Q: The target is the bacterial Excinuclease ABC subunit C, possibly just one domain of it: MFYVYILLCSDGHLYAGFTEDLRSRLAKHEQGEIRSTKTRLPVKLVFFEGYINKYDALRREKYFKTSKGKTSLRTMLIETLG

The starting binder is a nanobody: QVQLVESGGGLVQAGGSLRLSCAASGRTFSIDIMGWFRQAPGKEREFVAAINLSNGRTYYADSVKGRFTISRDNAKNTVYLQMNSLKPEDTAVYYCAASDKNRLSIFGGIYSYWGQGTQVTVSS

Here is the predicted structure of the unmutated complex.
Amino acid sequence: MFYVYILLCSDGHLYAGFTEDLRSRLAKHEQGEIRSTKTRLPVKLVFFEGYINKYDALRREKYFKTSKGKTSLRTMLIETLG
Amino acid sequence: QVQLVESGGGLVQAGGSLRLSCAASGRTFSIDIMGWFRQAPGKEREFVAAINLSNGRTYYADSVKGRFTISRDNAKNTVYLQMNSLKPEDTAVYYCAASDKNRLSIFGGIYSYWGQGTQVTVSS
């Protein structure tokens, strides 16, 4: 299973990532081992999607990194993100 | 609903110490992270420190590492910020903030609840 996941960072940044092992990857973020989120800790998982095909997950991760993708996430997570 | 009340602010000479407290009340069972921010006049609010209430992991801004320590009481309703070796640059209103497991705020980062702030003034 291939995961695309979204973290809300302490500064309000929405971080998009890809992993095959979500629990391990989230632990690395929280421990400060991931450079792109290290300066934005603590972070919280707000959303993830699972795909059986790697390239479907990678395409989705790329989308969530765009401005349009971030806007879509705010609509998708309207109750979570207030 | 959660209310946060800060205390312990005041005027202190450079090199001195203060201990801030933040007491949480209300529906606190859903709070999993508490932290401190500060805002100096004319500047953006900045992160100071945070603690994960479930596992005790702490986080610090680079500017305060080694001088400030965040901690919690056993009931996890109160967090403290021990501020040592204070500098004039630490002068600010200090805000307590809390993160809810289920409701976040993109404009407050992960923090849904905020206190009213307590003034810390460090004179040279």

With each chain numbered sequentially, where do they meet?

A: The site spans the target's strand residues L8 and K44, loop residues S10, L41 and P42, and helical stretches at E30–Q31 and E79–L81. The binder's CDR1 reaches P42 and K44, CDR2 covers E30, Q31, L41 and P42, and CDR3 runs from K44 across L8 to L81. All structures and effects on binding here are computed judgments of a predicted interface, not measurements.

Q: The first trial is D100->E + L104->V in CDR3. D100's backbone hydrogen-bonds to target K44, while L104 rests against L8 and K44 and makes a backbone hydrogen bond with T80. What's the predicted verdict?

A: Unfavorable: weaker predicted binding, so the start remains the working design. The variant cannot be placed reliably on the target. A longer acid or a shorter, branched hydrophobe could disturb those backbone bonds, but their effects can't be separated.

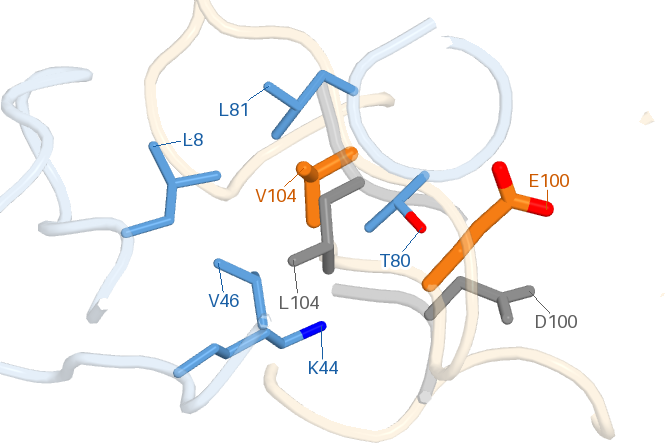
D100->E + L104->V near target L8, K44 and T80, with old side chains gray, new ones orange and target residues blue. In every panel, a dashed line is a polar contact in that particular model; the text goes by what most predictions agree on, which may be fewer bonds.

Q: Binder G109, in CDR3, skims the target from L8 to G12. G109->S: keep or toss?

A: Toss; modelled binding worsens. Serine skims much the same stretch. Binder F47 gains contact with target P42, while binder I106 trades target L14 and R74 for G82. Adding a side chain probably shifts the loop.

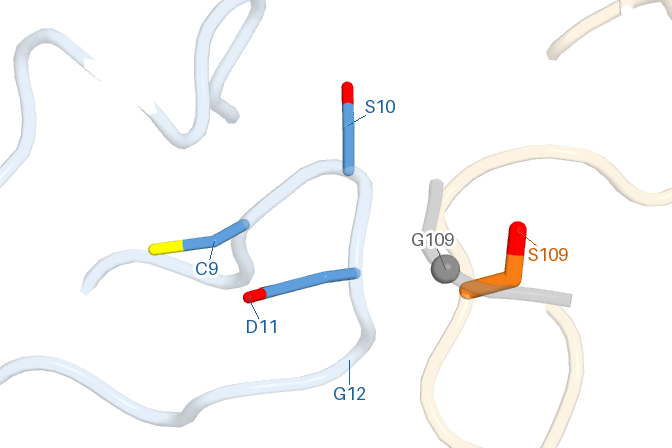
G109->S beside target C9, S10, D11 and G12.

Q: Next is R103->K + I106->M in CDR3. R103 grazes target E79 and T80. I106 lies against G12, L14 and R74, with a backbone hydrogen bond to L81. Does this improve, impair or maintain predicted binding?

A: It likely maintains it, and neither mutation is carried forward. Lysine keeps the charge and light contact. Methionine loses the backbone bond but nestles against L8, L14, R74 and L81, perhaps an even exchange.

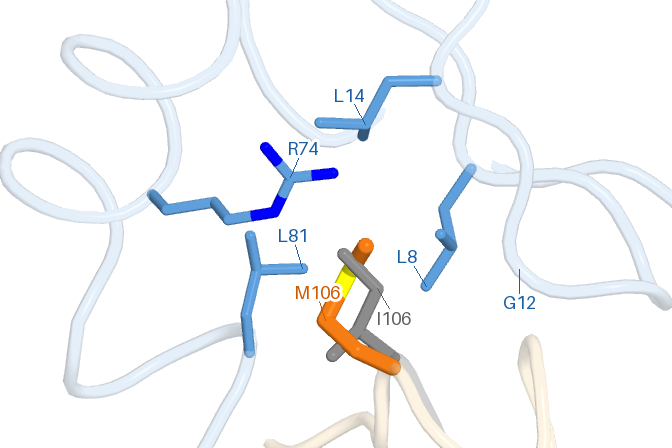
I106->M among target L8, G12, L14, R74 and L81.

Q: Binder S99, in CDR3, hydrogen-bonds to target K44, and L104 touches L8, K44 and T80. Would S99->N + L104->V be expected to mature affinity?

A: No, predicted affinity erodes sharply, and no dependable complex emerges. Asparagine may be too bulky for serine's bond, though valine could share the blame.

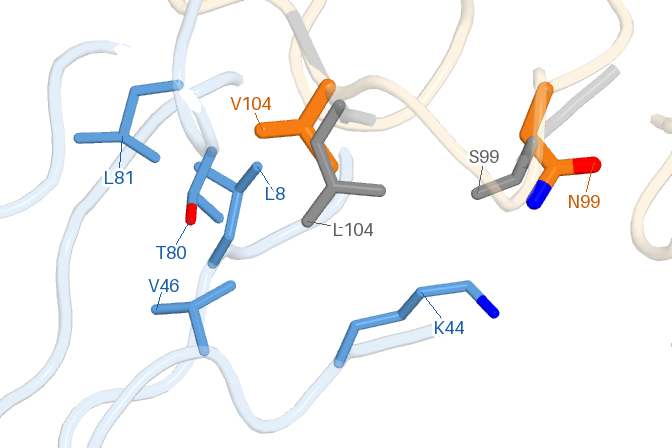
S99->N + L104->V near target L8, K44 and T80.

Q: In CDR3, N102 only brushes target T80, while L104 has its backbone bond there and its contacts with L8 and K44. What's the verdict on N102->H + L104->P?

A: Favorable: stronger predicted binding, and this becomes the working design. Histidine still only brushes T80. Proline, lacking a backbone NH, gives up the bond but sits against L8 and T80, and binder I110 gains a backbone hydrogen bond with target S10. The ring may stiffen the loop in a useful shape, although histidine's share is unknown.

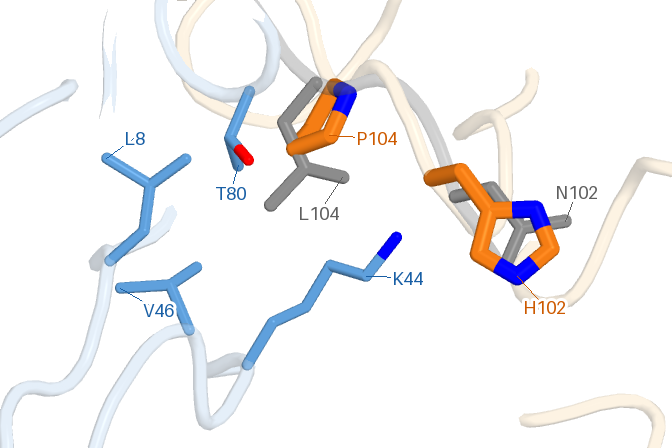
N102->H + L104->P near target L8, K44 and T80.

Q: Binder R57, in CDR2, leans on target E30. In CDR3, K101 grazes K44, and P104 touches L8 and T80. R57->L + K101->Y + P104->V: keep or toss?

A: Toss; computed binding worsens. Leucine and tyrosine keep similar contacts. Valine touches L8, K44 and L81 and restores the T80 backbone bond, and binder Y59 bonds to E30's backbone. However, the binder loses an R103 salt bridge with target E79 and the I110 bond to S10. Those losses may outweigh the gains, with no single mutation clearly responsible.

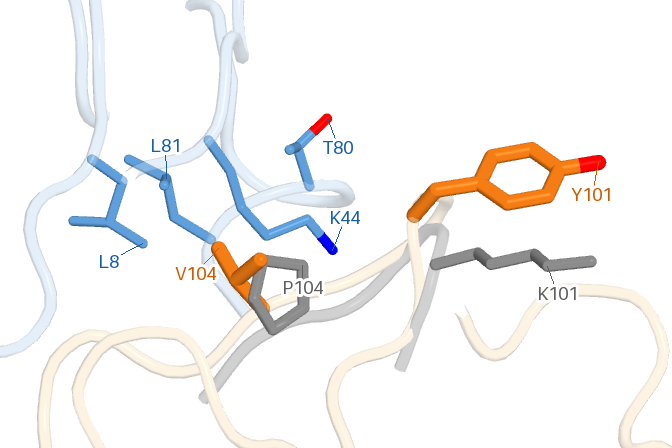
K101->Y + P104->V near target L8, K44, T80 and L81.

Q: Binder A50, in CDR2, sits against target P42. What do you estimate A50->V does to binding?

A: It likely impairs it severely, so alanine stays. The prediction no longer settles on a binding arrangement. Two extra methyl groups probably crowd a snug fit against the proline ring.

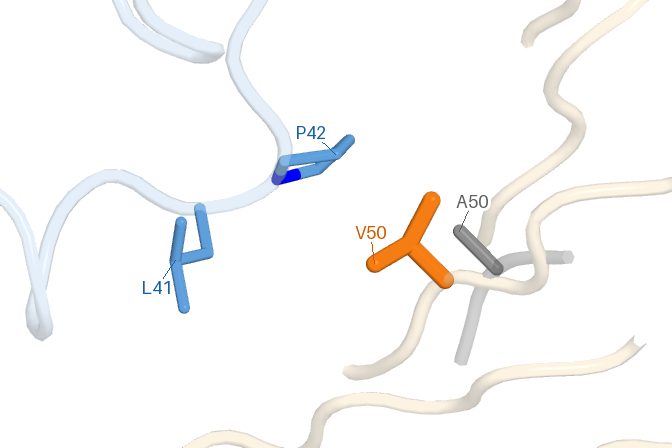
A50->V beside target L41 and P42.

Q: Binder F29, in CDR1, has no lasting contact with the target. Would F29->D count as affinity-maturing in the predictions?

A: No, predicted affinity stays flat, and the working design is unchanged. Aspartate makes no lasting contact either, which may be why so large a chemical change matters so little.

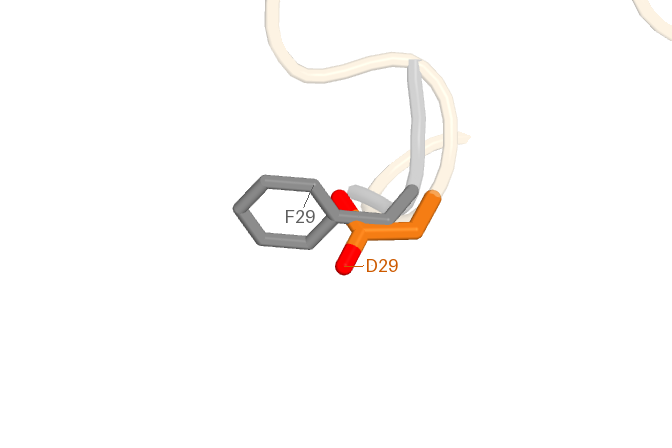
F29->D, with no target residue close enough to draw.

Q: Binder S99 hydrogen-bonds to target K44. What's the verdict on S99->D?

A: Unfavorable: much weaker predicted binding, with no trustworthy placement, so serine stays. An acid beside a lysine sounds attractive, but this spot seems to need serine's small, neutral hydroxyl. That would also fit the earlier asparagine variant.

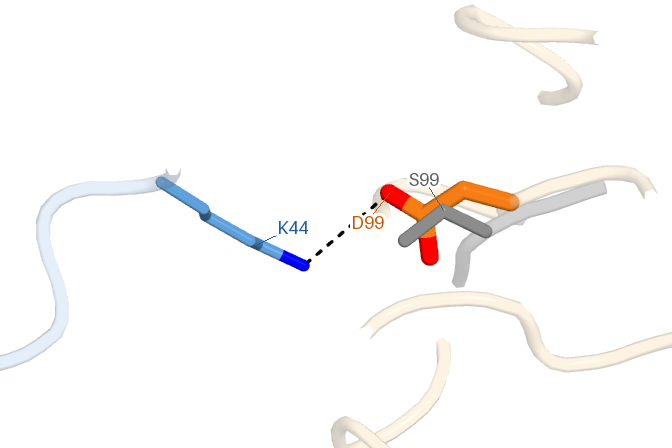
S99->D beside target K44.

Q: In CDR3, K101 lightly touches target K44. I110 fits against L8, S10, P42 and K44, with its backbone bond to S10. K101->D + I110->F: keep or toss?

A: Toss; modelled binding worsens greatly, and the binder's position becomes uncertain. An aromatic ring may not fit isoleucine's space, but the charge reversal at 101 could also matter.

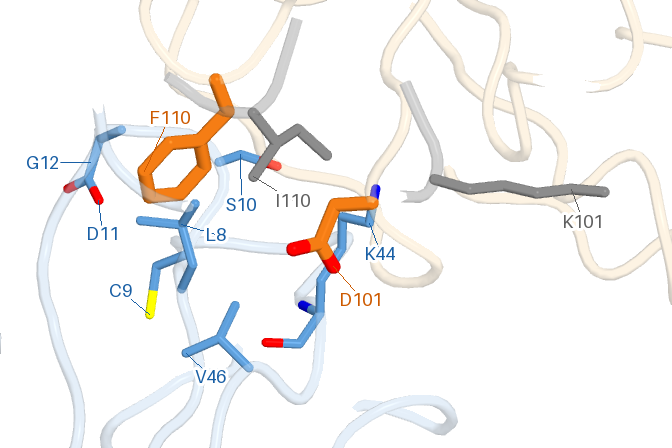
K101->D + I110->F overlaid on the earlier design's pose, near target L8, S10 and K44.

Q: Two CDR3 aromatics make only glancing contact, F107 with target G82 and Y111 with S10 and P42. Does F107->Y + Y111->L improve, impair or maintain predicted binding?

A: It likely impairs it badly, and both are dropped. No reliable complex forms in the prediction. Such light contacts don't explain that; one of these residues may support the loop itself.

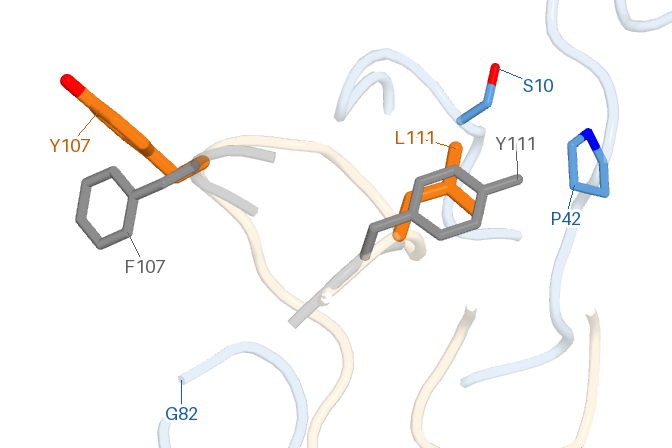
F107->Y + Y111->L near target S10, P42 and G82.

Q: Binder S99 has its bond to target K44, and G108, also in CDR3, skims S10. Would S99->G + G108->D be expected to mature affinity?

A: No, predicted affinity erodes steeply, leaving no well-defined arrangement. Glycine removes the hydroxyl at 99, while aspartate adds bulk and charge near the target's S10–D11 loop. Either could be responsible.

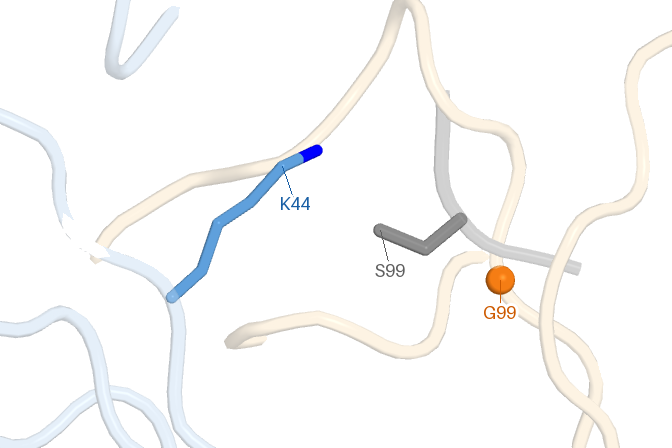
S99->G beside target K44.

Q: Binder F29 and CDR2's S54 have no lasting target contact, and F107 just grazes G82. What's the verdict on F29->D + S54->N + F107->L?

A: Favorable: stronger predicted binding, and all three enter the working design. None of the new residues holds a steady contact, and binder I110 loses its backbone bond to target S10, so the contacts don't explain the gain. F29->D was neutral alone, which hints at the other two or at the combination.

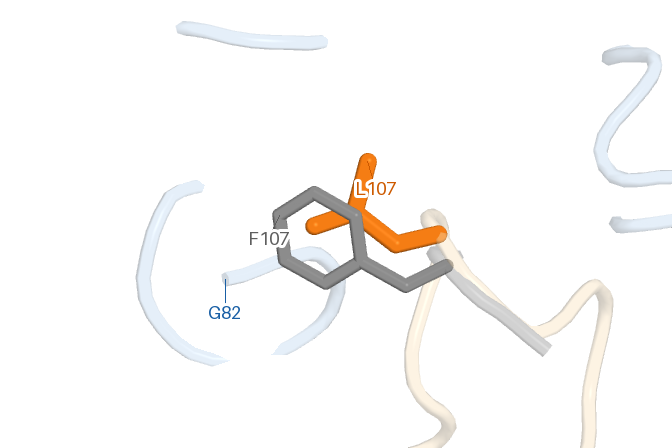
F107->L near target G82.

Q: Binder Y59, in CDR2, covers target L41 and P42. R103 now makes both a salt bridge with E79 and a hydrogen bond to its backbone, and Y111 brushes S10 and P42. Y59->W + R103->W + Y111->D: keep or toss?

A: Toss; computed binding is far worse, with no credible placement. Tryptophan cannot form the salt bridge at 103 and may crowd position 59, while aspartate removes a ring at 111. Any of these could contribute.

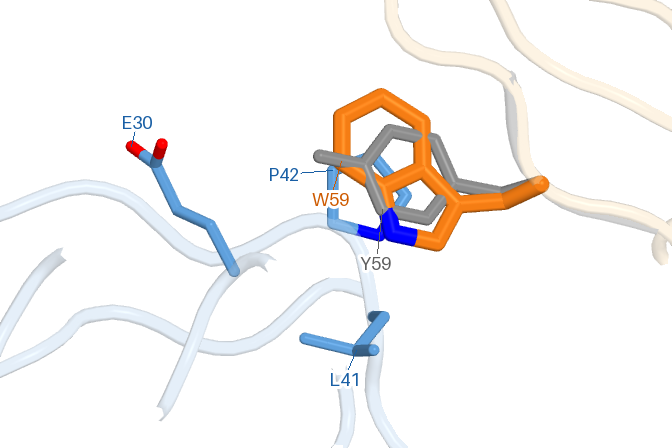
Y59->W overlaid on the earlier design's pose, near target E30, L41 and P42.

Q: By now, binder I106 rests only against target L81. What do you estimate I106->V does to binding?

A: It likely improves it, and valine joins the working design. Valine has no steady target contact, and binder I110 loses touch with target P42 and K44, so added contact isn't the explanation. The smaller side chain may let the loop settle more comfortably. Together with the methionine variant, this suggests isoleucine's particular contacts are dispensable.

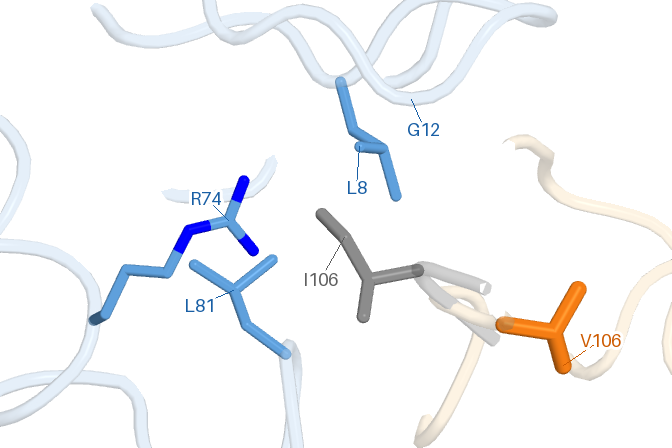
I106->V near target L8, G12, R74 and L81.

Q: Binder G108 skims target S10, D11 and G12. Would G108->V be expected to mature affinity?

A: No, predicted affinity erodes heavily, so glycine stays. Valine grazes only D11, and a new hydrogen bond from binder S105 to target L81's backbone doesn't compensate. This turn probably needs glycine's small size or flexibility, consistent with the earlier aspartate variant.

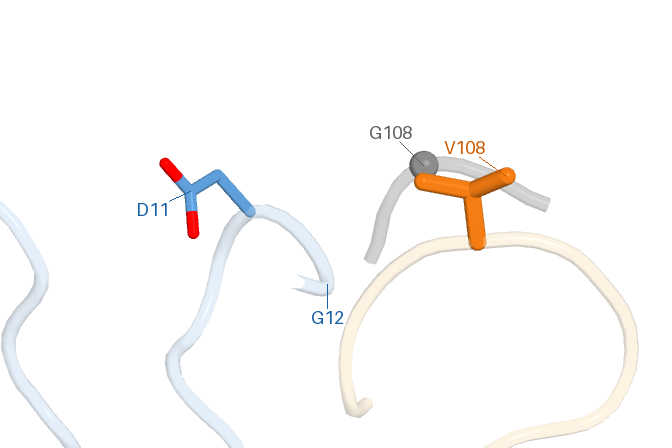
G108->V beside target D11 and G12.

Q: Which design comes out best overall?

A: The one carrying F29->D + S54->N + N102->H + L104->P + I106->V + F107->L: QVQLVESGGGLVQAGGSLRLSCAASGRTDSIDIMGWFRQAPGKEREFVAAINLNNGRTYYADSVKGRFTISRDNAKNTVYLQMNSLKPEDTAVYYCAASDKHRPSVLGGIYSYWGQGTQVTVSS

Its interface is confidently modelled, and its predicted binding is far better than the start's.

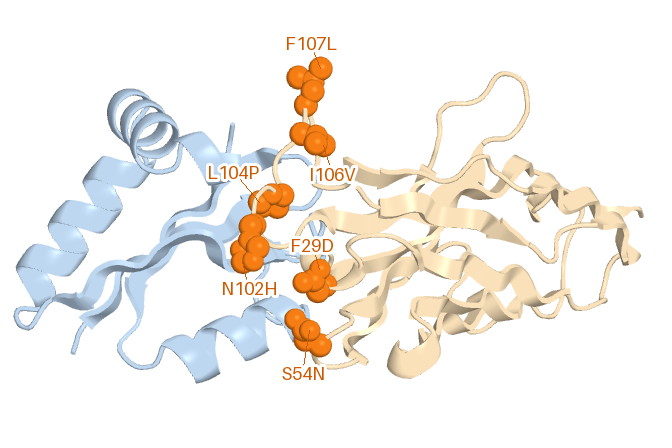
The final complex, with the target pale blue, the binder pale orange and side chains that differ from the start as orange spheres.

Q: What does this target want from a binder?

A: The predictions favor surrounding target K44 with polar partners: a salt bridge from binder D32, a hydrogen bond from S99 and a backbone bond from D100. Target P42 takes a close hydrophobic cover of I33, a small A50 and the Y59 ring. On the flanks, binder R57 bonds to the backbone of E30 and Q31, positively charged R103 pairs with E79, and S105 rests against L81. Target L8 is covered by the binder's nonpolar P104 and I110. Of these, D32, I33 and S105 are never varied, so their roles rest on the structure alone.

The predictions also favor valine over isoleucine at binder position 106, and glycine at 108 and 109. They argue against enlarging A50, replacing S99 or adding side chains to those glycines. Larger rings at 59, 103 or 110 and loss of Y111 are suspect too, though seen only in combinations. Here, a CDR3 that fits comfortably appears to matter more than extra contacts.